# Dressing a Nanobody for a Helix-and-Strand Surface

The surface in question is a shallow, mostly greasy patch. Helices supply aromatic and aliphatic side chains, with a few charged groups among them, and a neighbouring stretch of strand adds small and polar residues along one side. It belongs to the lysozyme inhibitor LprI-like N-terminal domain-containing protein from Sphingobium, and the binder is a nanobody.

Both the structures and the outcomes here are computed, not measured: each effect comes from setting the interface scores of a predicted structure beside those of its parent. Whether any of these designs binds in reality is unknown.

Target sequence: MPVSAYAASCDAPRNGFDNVYCFAKVYMDLDRQLNENYVALMKLLNPAQKQVLRDGQRGWIAARDKQCYRSEGNSNAVNIDCALSTTRGRIQFLSDRLAECRGTGCNLSKLGRVGDS

Starting nanobody: QVQLQESGGGLVQPGGSLRLSCAASGTIFSIPLMGWYRQAPGKERELVASITRGGTAGYAESVEGRFTISRDNVKNTLYLQMNSLKPEDTAMYYCRDVLGTSWGQGTQVTVSS

Structure prediction before any mutation:
């Protein structure tokens, strides 16, 4: 019988020191997935559509930073759950746009979305 | 976004030391989490070390005890002190805001006997 992977990997960080490293490691994998989806989608778009997606992605990055970095007031920390959740959502958003472009056709009104709105 | 430029790489013998620098075009005080990454030929890029604004650092198991990440918020510079270098440390090294959007050119570290 296979031995299950232990939960001590970066799936469940144990303390503040390990949490920071494990967050950065997990986030690197999400960033890679995000970029893979973005590049694949860009390959399916004409120049005008590419600009719409590029602007949307820049807007999403700004929104993630505003929502997940708390540099004003008393907080100077990254909200780890926020950064992971918003990035996983953006990976899915881009995957959905890929499926549309490969199927019924790219939905221009969705390509430019910045996230929660 | 603050622009970051890596330097300090080179050719070094096994067991040797190097200190990498990551110079910023502006203040890094507002960047809560920075990291050093590396990519060896034919391999995926990997996180080597990360450090918070307050100086809390974390390391990959493969480098723990040999590498030290540090940041100087006055000089706006991130460092990676690499001791006891091994051939498997050969890679292009990159510094980055962990939530950043792009990669620099990196600095090559080559460890050969």
């Amino acid at each position: 019988m296979p031995v299950s992977a232990y939960a001590a990997s970066c799936d469940a960080p144990r303390n503040g020191f390990d949490n920071v490293y494990c967050f950065a490691k997990v986030y690197m994998d999400l960033d890679r997935q995000l970029n893979e989806n973005y590049v694949a989608l860009m390959k399916l778009l004409n120049p005008a559509q590419k600009q719409v997606l590029r602007d949307g992605q820049r807007g999403w990055i700004a929104a993630r930073d505003k929502q997940c970095y708390r540099s004003e007031g008393n907080s100077n920390a990254v909200n780890i759950d926020c950064a992971l959740s918003t990035t996983r959502g953006r990976i899915q958003f881009l995957s959905d746009r890929l499926a549309e472009c490969r199927g019924t056709g790219c939905n221009l009104s969705k390509l430019g979305r910045v996230g929660d709105s | 976004q603050v622009q970051l430029q890596e330097s300090g790489g080179g050719l070094v013998q096994p067991g040797g030391s190097l200190r990498l620098s990551c110079a910023a075009s502006g203040t890094i005080f507002s960047i809560p989490l920075m990291g050093w990454y590396r990519q060896a030929p034919g391999k995926e890029r990997e996180l080597v070390a990360s450090i918070t604004r307050g100086g809390t650092a974390g390391y990959a198991e493969s480098v723990e005890g040999r590498f030290t990440i540090s940041r100087d918020n006055v000089k706006n510079t991130l460092y990676l002190q690499m001791n006891s270098l091994k051939p498997e440390d050969t890679a292009m090294y990159y510094c980055r805001d962990v939530l950043g959007t792009s990669w620099g050119q990196g600095t090559q570290v080559t460890v050969s006997s």

Residues are numbered sequentially along each chain, not by an antibody scheme. In the starting model, the binder's L33, L47 and V98 sat against the target's helices, touching residues such as V20, F23, A24 and M28. L99 in CDR3 reached Y27 and Y69, R96 formed a salt bridge with D31, and the first two CDRs leaned towards the strand residues N76 and V78. Each mutant below is compared with the parent, meaning the best design at that point.

## CDR1 and the tip of CDR2

P32F — predicted call: no difference. Binder residue P32, in CDR1, rested against Y69 and V78 of the target. F32 kept Y69 but lost V78, and the whole pose shifted. The larger aromatic ring probably just exchanged one greasy contact for another. The parent stayed as it was.

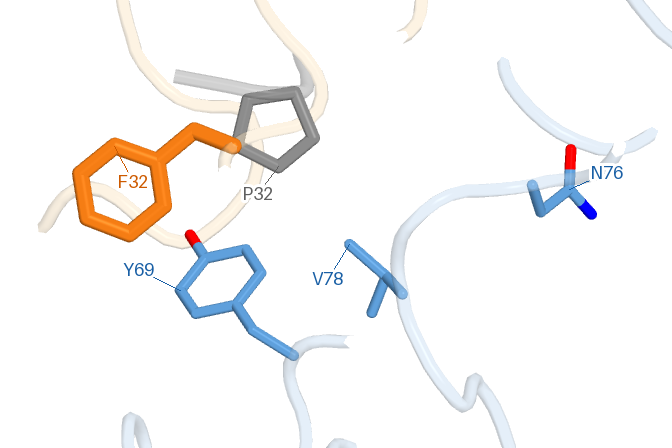
Close-up of P32F near target residues Y69, N76 and V78, with the old side chain in gray, the new one in orange and the target in blue. Each close-up shows one of several predicted models, with close polar atoms joined by dashes; the text counts only contacts that most of the models share.

R53Q — predicted binding outlook: likely positive. R53, in CDR2, lay against the target's N76. Q53 touched both S75 and N76, and its side chain hydrogen bonded to the backbone of N76. Elsewhere, the binder's D97 lost its hydrogen bond to Y69. A neutral, polar amide plausibly suits this polar stretch better than a full positive charge. Q53 was carried forward.

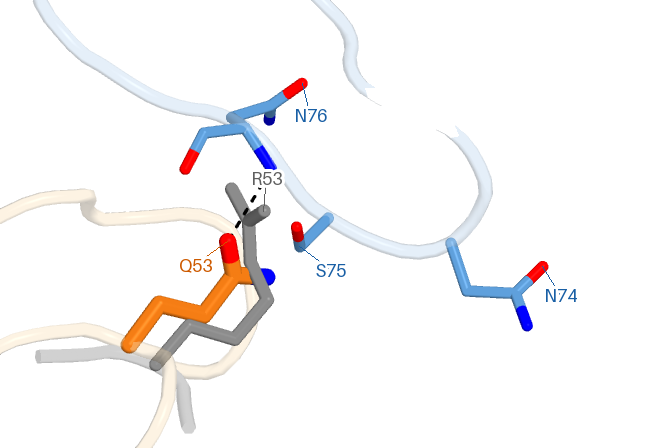
Close-up of R53Q beside target residues N74, S75 and N76.

Under S30R and T52Y together, binding to the target was predicted to be better. In CDR1, residue 30 only grazed N76 both before and after. In CDR2, T52 had touched V20, whereas Y52 lay on A77 and its side chain hydrogen bonded to the backbone of V78. Q53 lost its bond to N76's backbone in the process. The tyrosine's larger, aromatic side chain may have helped, but this pair cannot separate the two changes. Both joined the parent.

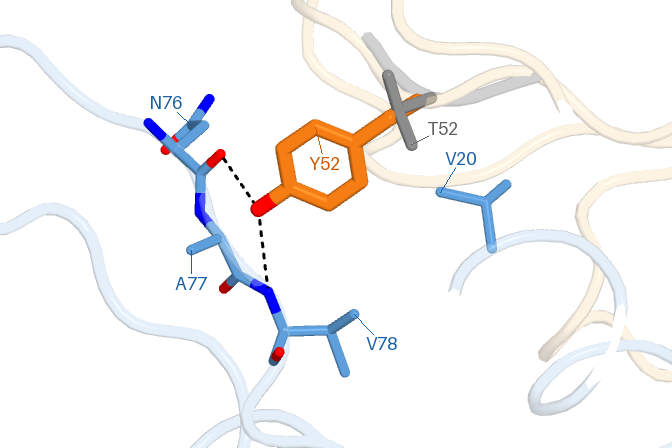
Close-up of T52Y with target residues V20, N76, A77 and V78.

## The CDR3 loop

R96H vs. the parent (predicted binding): a tie. R96 had paired its positive charge with the negative charge of the target's D31, and H96 held no steady contact at all. Q53 gained a hydrogen bond to S75, while T56 came away from F17. Losing a salt bridge would normally be expected to cost something, so the contacts don't fully explain the result. R96 remained in the parent.

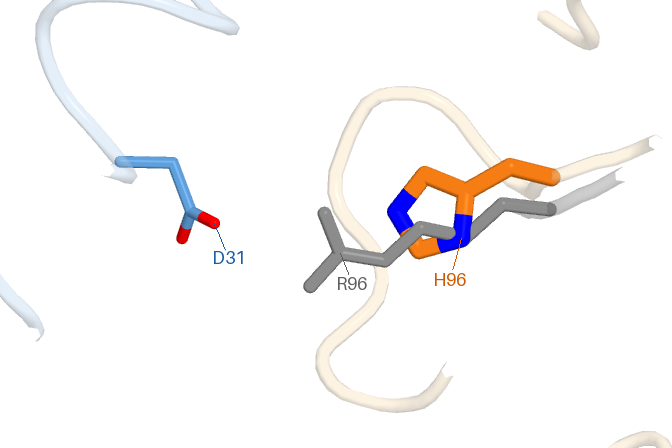
Close-up of R96H facing target residue D31.

Binder with L99F — a predicted hit comparable to the parent. L99 sat among F23, Y27, R64 and Y69, with its backbone hydrogen bonded to R64. F99 kept that bond and its contacts with Y27 and Y69, but swapped F23 and R64 for V78 and A83. L47 also gained a backbone hydrogen bond to Y21. Both side chains are large and hydrophobic, which may be why the exchange came out even. L99 stayed.

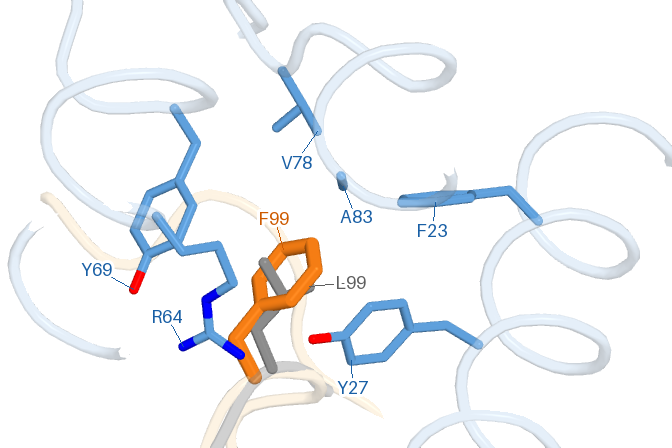
Close-up of L99F among target residues F23, Y27, R64, Y69, V78 and A83.

## Where CDR2 faces the helix

G58I with L99E — predicted call: far worse. G58, in CDR2, had made only light contact with V20 and Y21, while L99 filled its greasy site. The model could not place this mutant reliably, so there are no new contacts to read. A negative charge in place of leucine looks ill suited to those hydrophobic neighbours, but the isoleucine arrived alongside it and the blame can't be divided. The parent was unchanged.

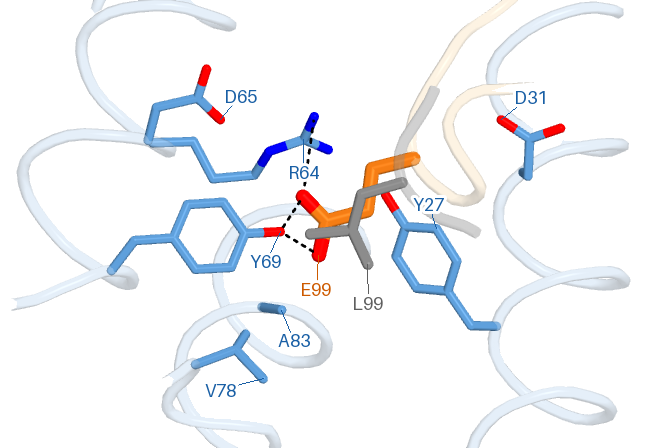
Close-up of L99E with target residues Y27, D31, R64, D65, Y69, V78 and A83.

S50R with A57S — predicted binding outlook: strongly negative. The side chain of S50 had hydrogen bonded to the backbone of V20. R50 lost that bond and lay against F17 and V20 instead, and the pose shifted. Residue 57 had no steady contact in either form. L99 gained a backbone hydrogen bond to Y27, but T56 lost F17. A bulky, charged arginine against two hydrophobic residues is a plausible problem, though the pair was never split. Neither change was kept.

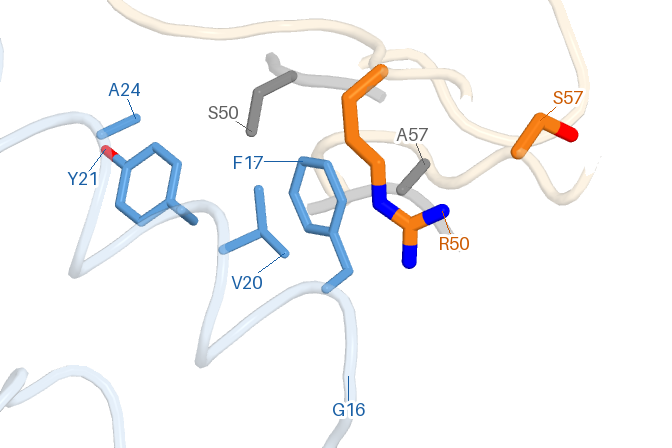
Close-up of S50R and A57S near target residues G16, F17, V20, Y21 and A24.

Under G58S, binding to the target was predicted to be far worse. This change came alone, in the spot where G58 had brushed V20 and Y21. Again the model found no dependable placement. Serine is small, but glycine has no side chain at all, so one inference is that there is little spare room here. G58 stayed in the parent.

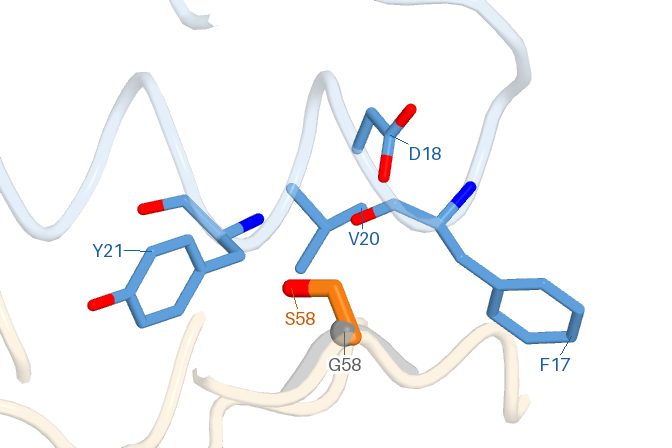
Close-up of G58S laid onto the earlier design's pose, near target residues F17, D18, V20 and Y21.

## Across the strand and the greasy pocket

R30S with L99P vs. the parent (predicted binding): a large advantage to the parent. R30 had only skimmed N76, whereas L99 held four target residues and a backbone hydrogen bond to R64. No trustworthy pose emerged for the mutant. Proline is smaller than leucine and its backbone is more rigid, which may have upset the loop, but the change at residue 30 came with it. The parent carried on.

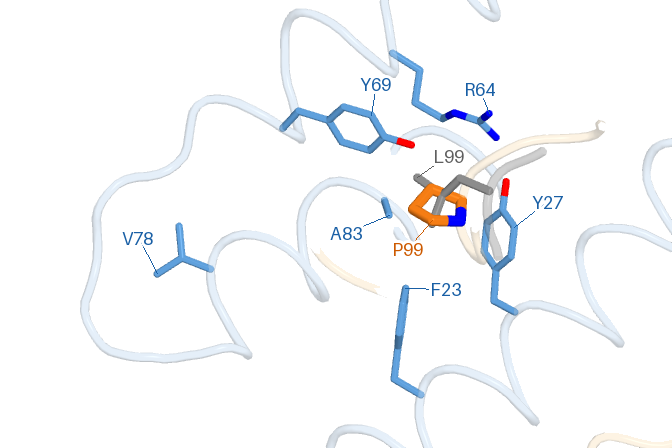
Close-up of L99P with target residues F23, Y27, R64, Y69, V78 and A83.

Binder with Y52P and L99F — a weaker predicted hit than the parent. P52 touched V20 but lost the contact with A77 and the hydrogen bond to V78's backbone. F99 kept everything L99 had touched and added V78 and A83. T56 came away from F17. Since L99F alone had been a tie, suspicion falls on Y52P: proline has neither an aromatic ring nor a polar group on its side chain. Y52 and L99 both remained.

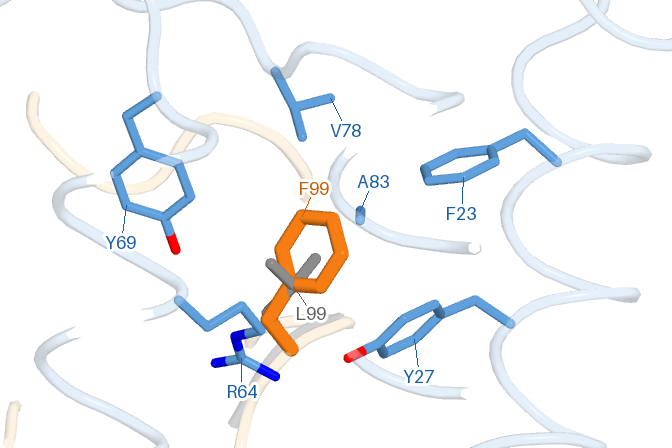
Close-up of L99F, from the mutant that also carries Y52P, with target residues F23, Y27, R64, Y69, V78 and A83.

T56N — predicted call: better. T56, in CDR2, had rested against the target's F17. N56 made only light contact with F17 and V20. On paper that is a slightly thinner interface, so the contacts don't explain the gain. As a single change, though, it earned its place in the parent.

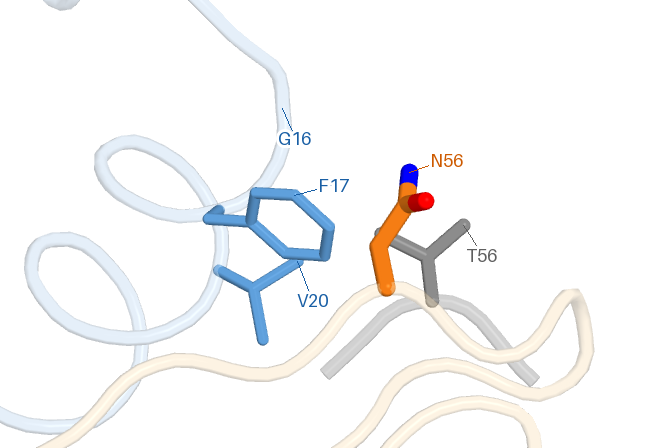
Close-up of T56N near target residues G16, F17 and V20.

R30L with G58D — predicted binding outlook: strongly negative. In the updated parent, R30 made a backbone hydrogen bond to N76, and G58 brushed F17, V20 and Y21. The mutant had no reliable pose. Aspartate puts both bulk and charge where glycine had neither, which fits the trouble seen with G58S, though R30L may have contributed. Both were dropped.

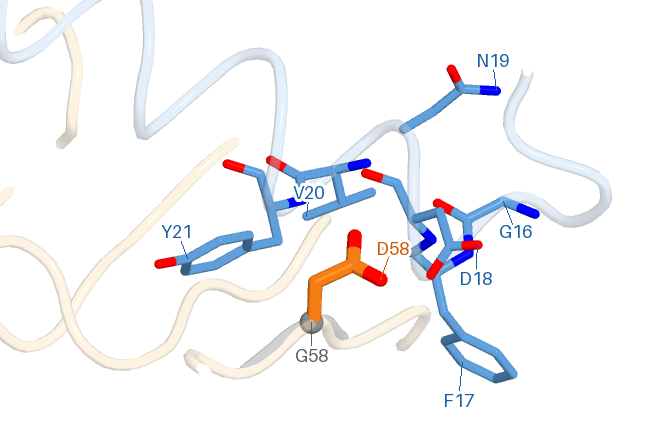
Close-up of G58D laid onto the earlier design's pose, near target residues G16, F17, D18, N19, V20 and Y21.

## Loop edges and the strand

Under Y59T and D97L, binding to the target was predicted to be far worse. Residue 59, in CDR2, grazed Y21 whether it was tyrosine or threonine. D97, in CDR3, had lightly touched Y69, and L97 had no steady contact. Such small differences don't account for so large a drop, and the two changes can't be told apart. The parent kept Y59 and D97.

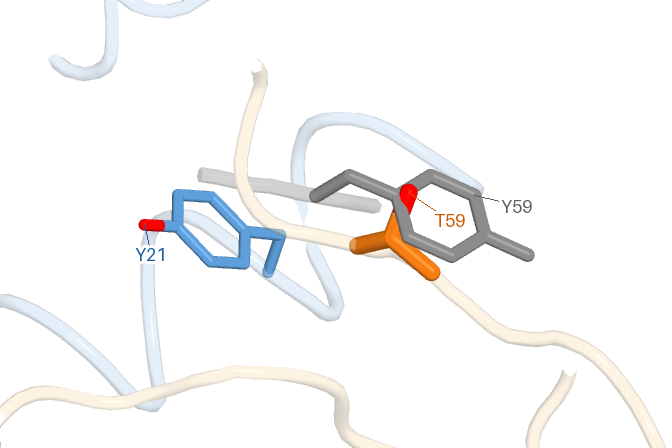
Close-up of Y59T beside target residue Y21.

P32Y with Y59T vs. the parent (predicted binding): advantage to the parent. P32 had by now settled against Y69, N76, A77 and V78. Y32 hydrogen bonded to N76 and touched nothing else. T59 still only grazed Y21. D97 regained its hydrogen bond to Y69, while R30 lost its backbone bond to N76. The lost hydrophobic contact around residue 32 may matter, but Y59T clouds the reading. Neither was adopted.

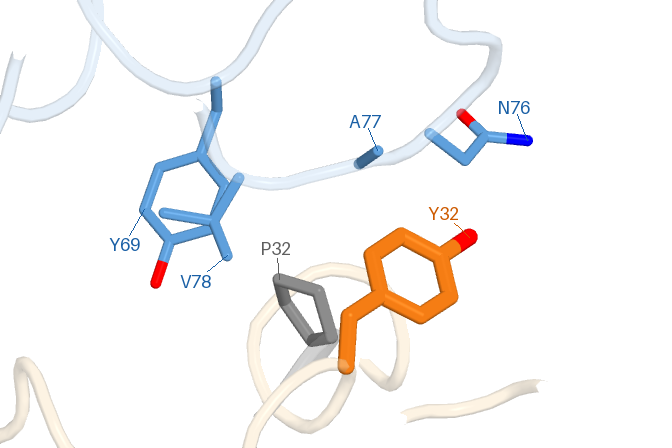
Close-up of P32Y with target residues Y69, N76, A77 and V78.

Binder with Y52T — a weaker predicted hit than the parent. Y52 had lain against V78 and hydrogen bonded to its backbone. T52 gave up both and touched V20, as threonine had in the starting design. This time the change stood alone, so it supports tyrosine here, probably for its larger, aromatic side chain. Y52 stayed.

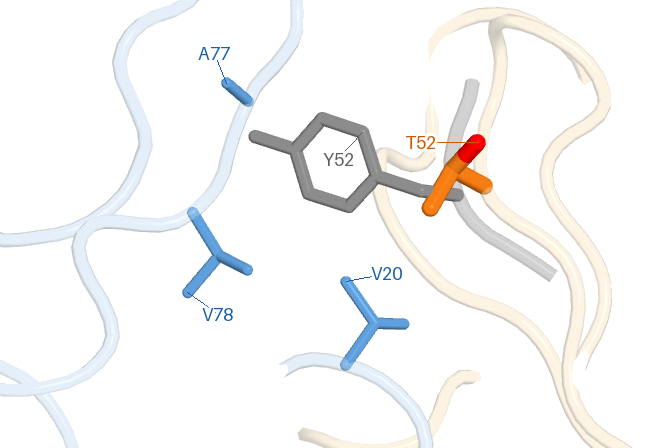
Close-up of Y52T with target residues V20, A77 and V78.

F29S with L99M — predicted call: better. F29, in CDR1, had only skimmed N74, S75 and N76, while S29 made a backbone hydrogen bond to S75. M99 touched F23, Y27, R64, Y69, V78 and A83, and kept the backbone bond to R64. R30 and Q53 gained hydrogen bonds to N76 and E72, L33 met A24, and P32 lost A77. Methionine's long, unbranched, hydrophobic side chain may suit the pocket, but the two changes share the credit. Both were carried forward.

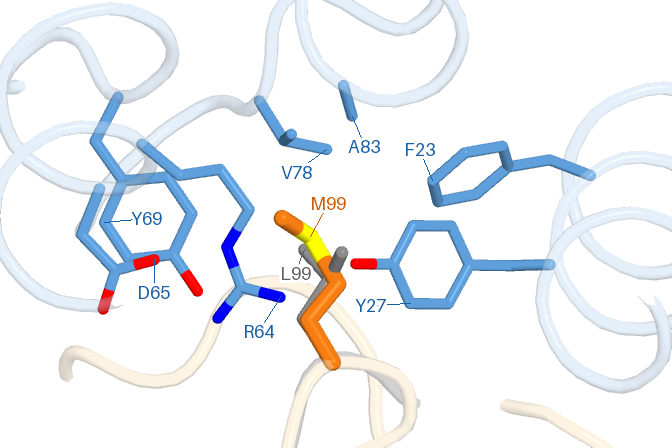
Close-up of L99M among target residues F23, Y27, R64, D65, Y69, V78 and A83.

## What this surface asks of a binder

That last mutant is the overall best, predicted to be far better than the starting design. It carries F29S, S30R, T52Y, R53Q, T56N and L99M.

Final nanobody: QVQLQESGGGLVQPGGSLRLSCAASGTISRIPLMGWYRQAPGKERELVASIYQGGNAGYAESVEGRFTISRDNVKNTLYLQMNSLKPEDTAMYYCRDVMGTSWGQGTQVTVSS

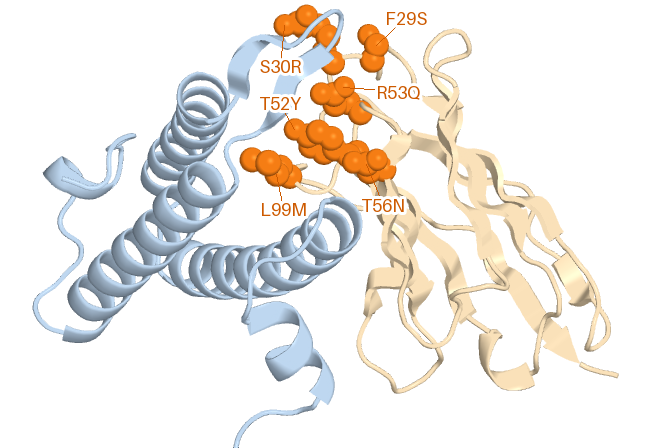
The whole final complex, with the target in pale blue, the binder in pale orange and the side chains that differ from the start shown as orange spheres.

The predictions favor a greasy centre with a polar edge. At residue 99, a flexible or bulky hydrophobic side chain fits among F23, Y27, Y69, V78 and A83. Leucine and phenylalanine ranked alike and methionine was part of a gain, while glutamate and proline appeared only in mutants that fell far behind, each with a second change. L33, L47 and V98 add further hydrophobic contact along the helices, though none of them was varied.

Facing the strand, tyrosine at 52 has the best support, since reverting it alone cost predicted binding. Glutamine at 53 is favored over arginine, next to E72, S75 and N76. Arginine at 30 and serine at 29 belong to successful pairs, so their own shares are unknown. Asparagine at 56 helped for reasons the contacts don't reveal.

Glycine at 58 is the clearest thing to leave alone: serine by itself was far worse, and isoleucine and aspartate sat in mutants that failed just as badly. Keeping the small serine at 50 also looks prudent, as does keeping Y59 and D97, though those warnings come from paired changes. Proline at 32 has no proven advantage over phenylalanine. The salt bridge from R96 to D31 persists in the final model, yet losing it made no predicted difference, so it is better seen as an extra than as an anchor.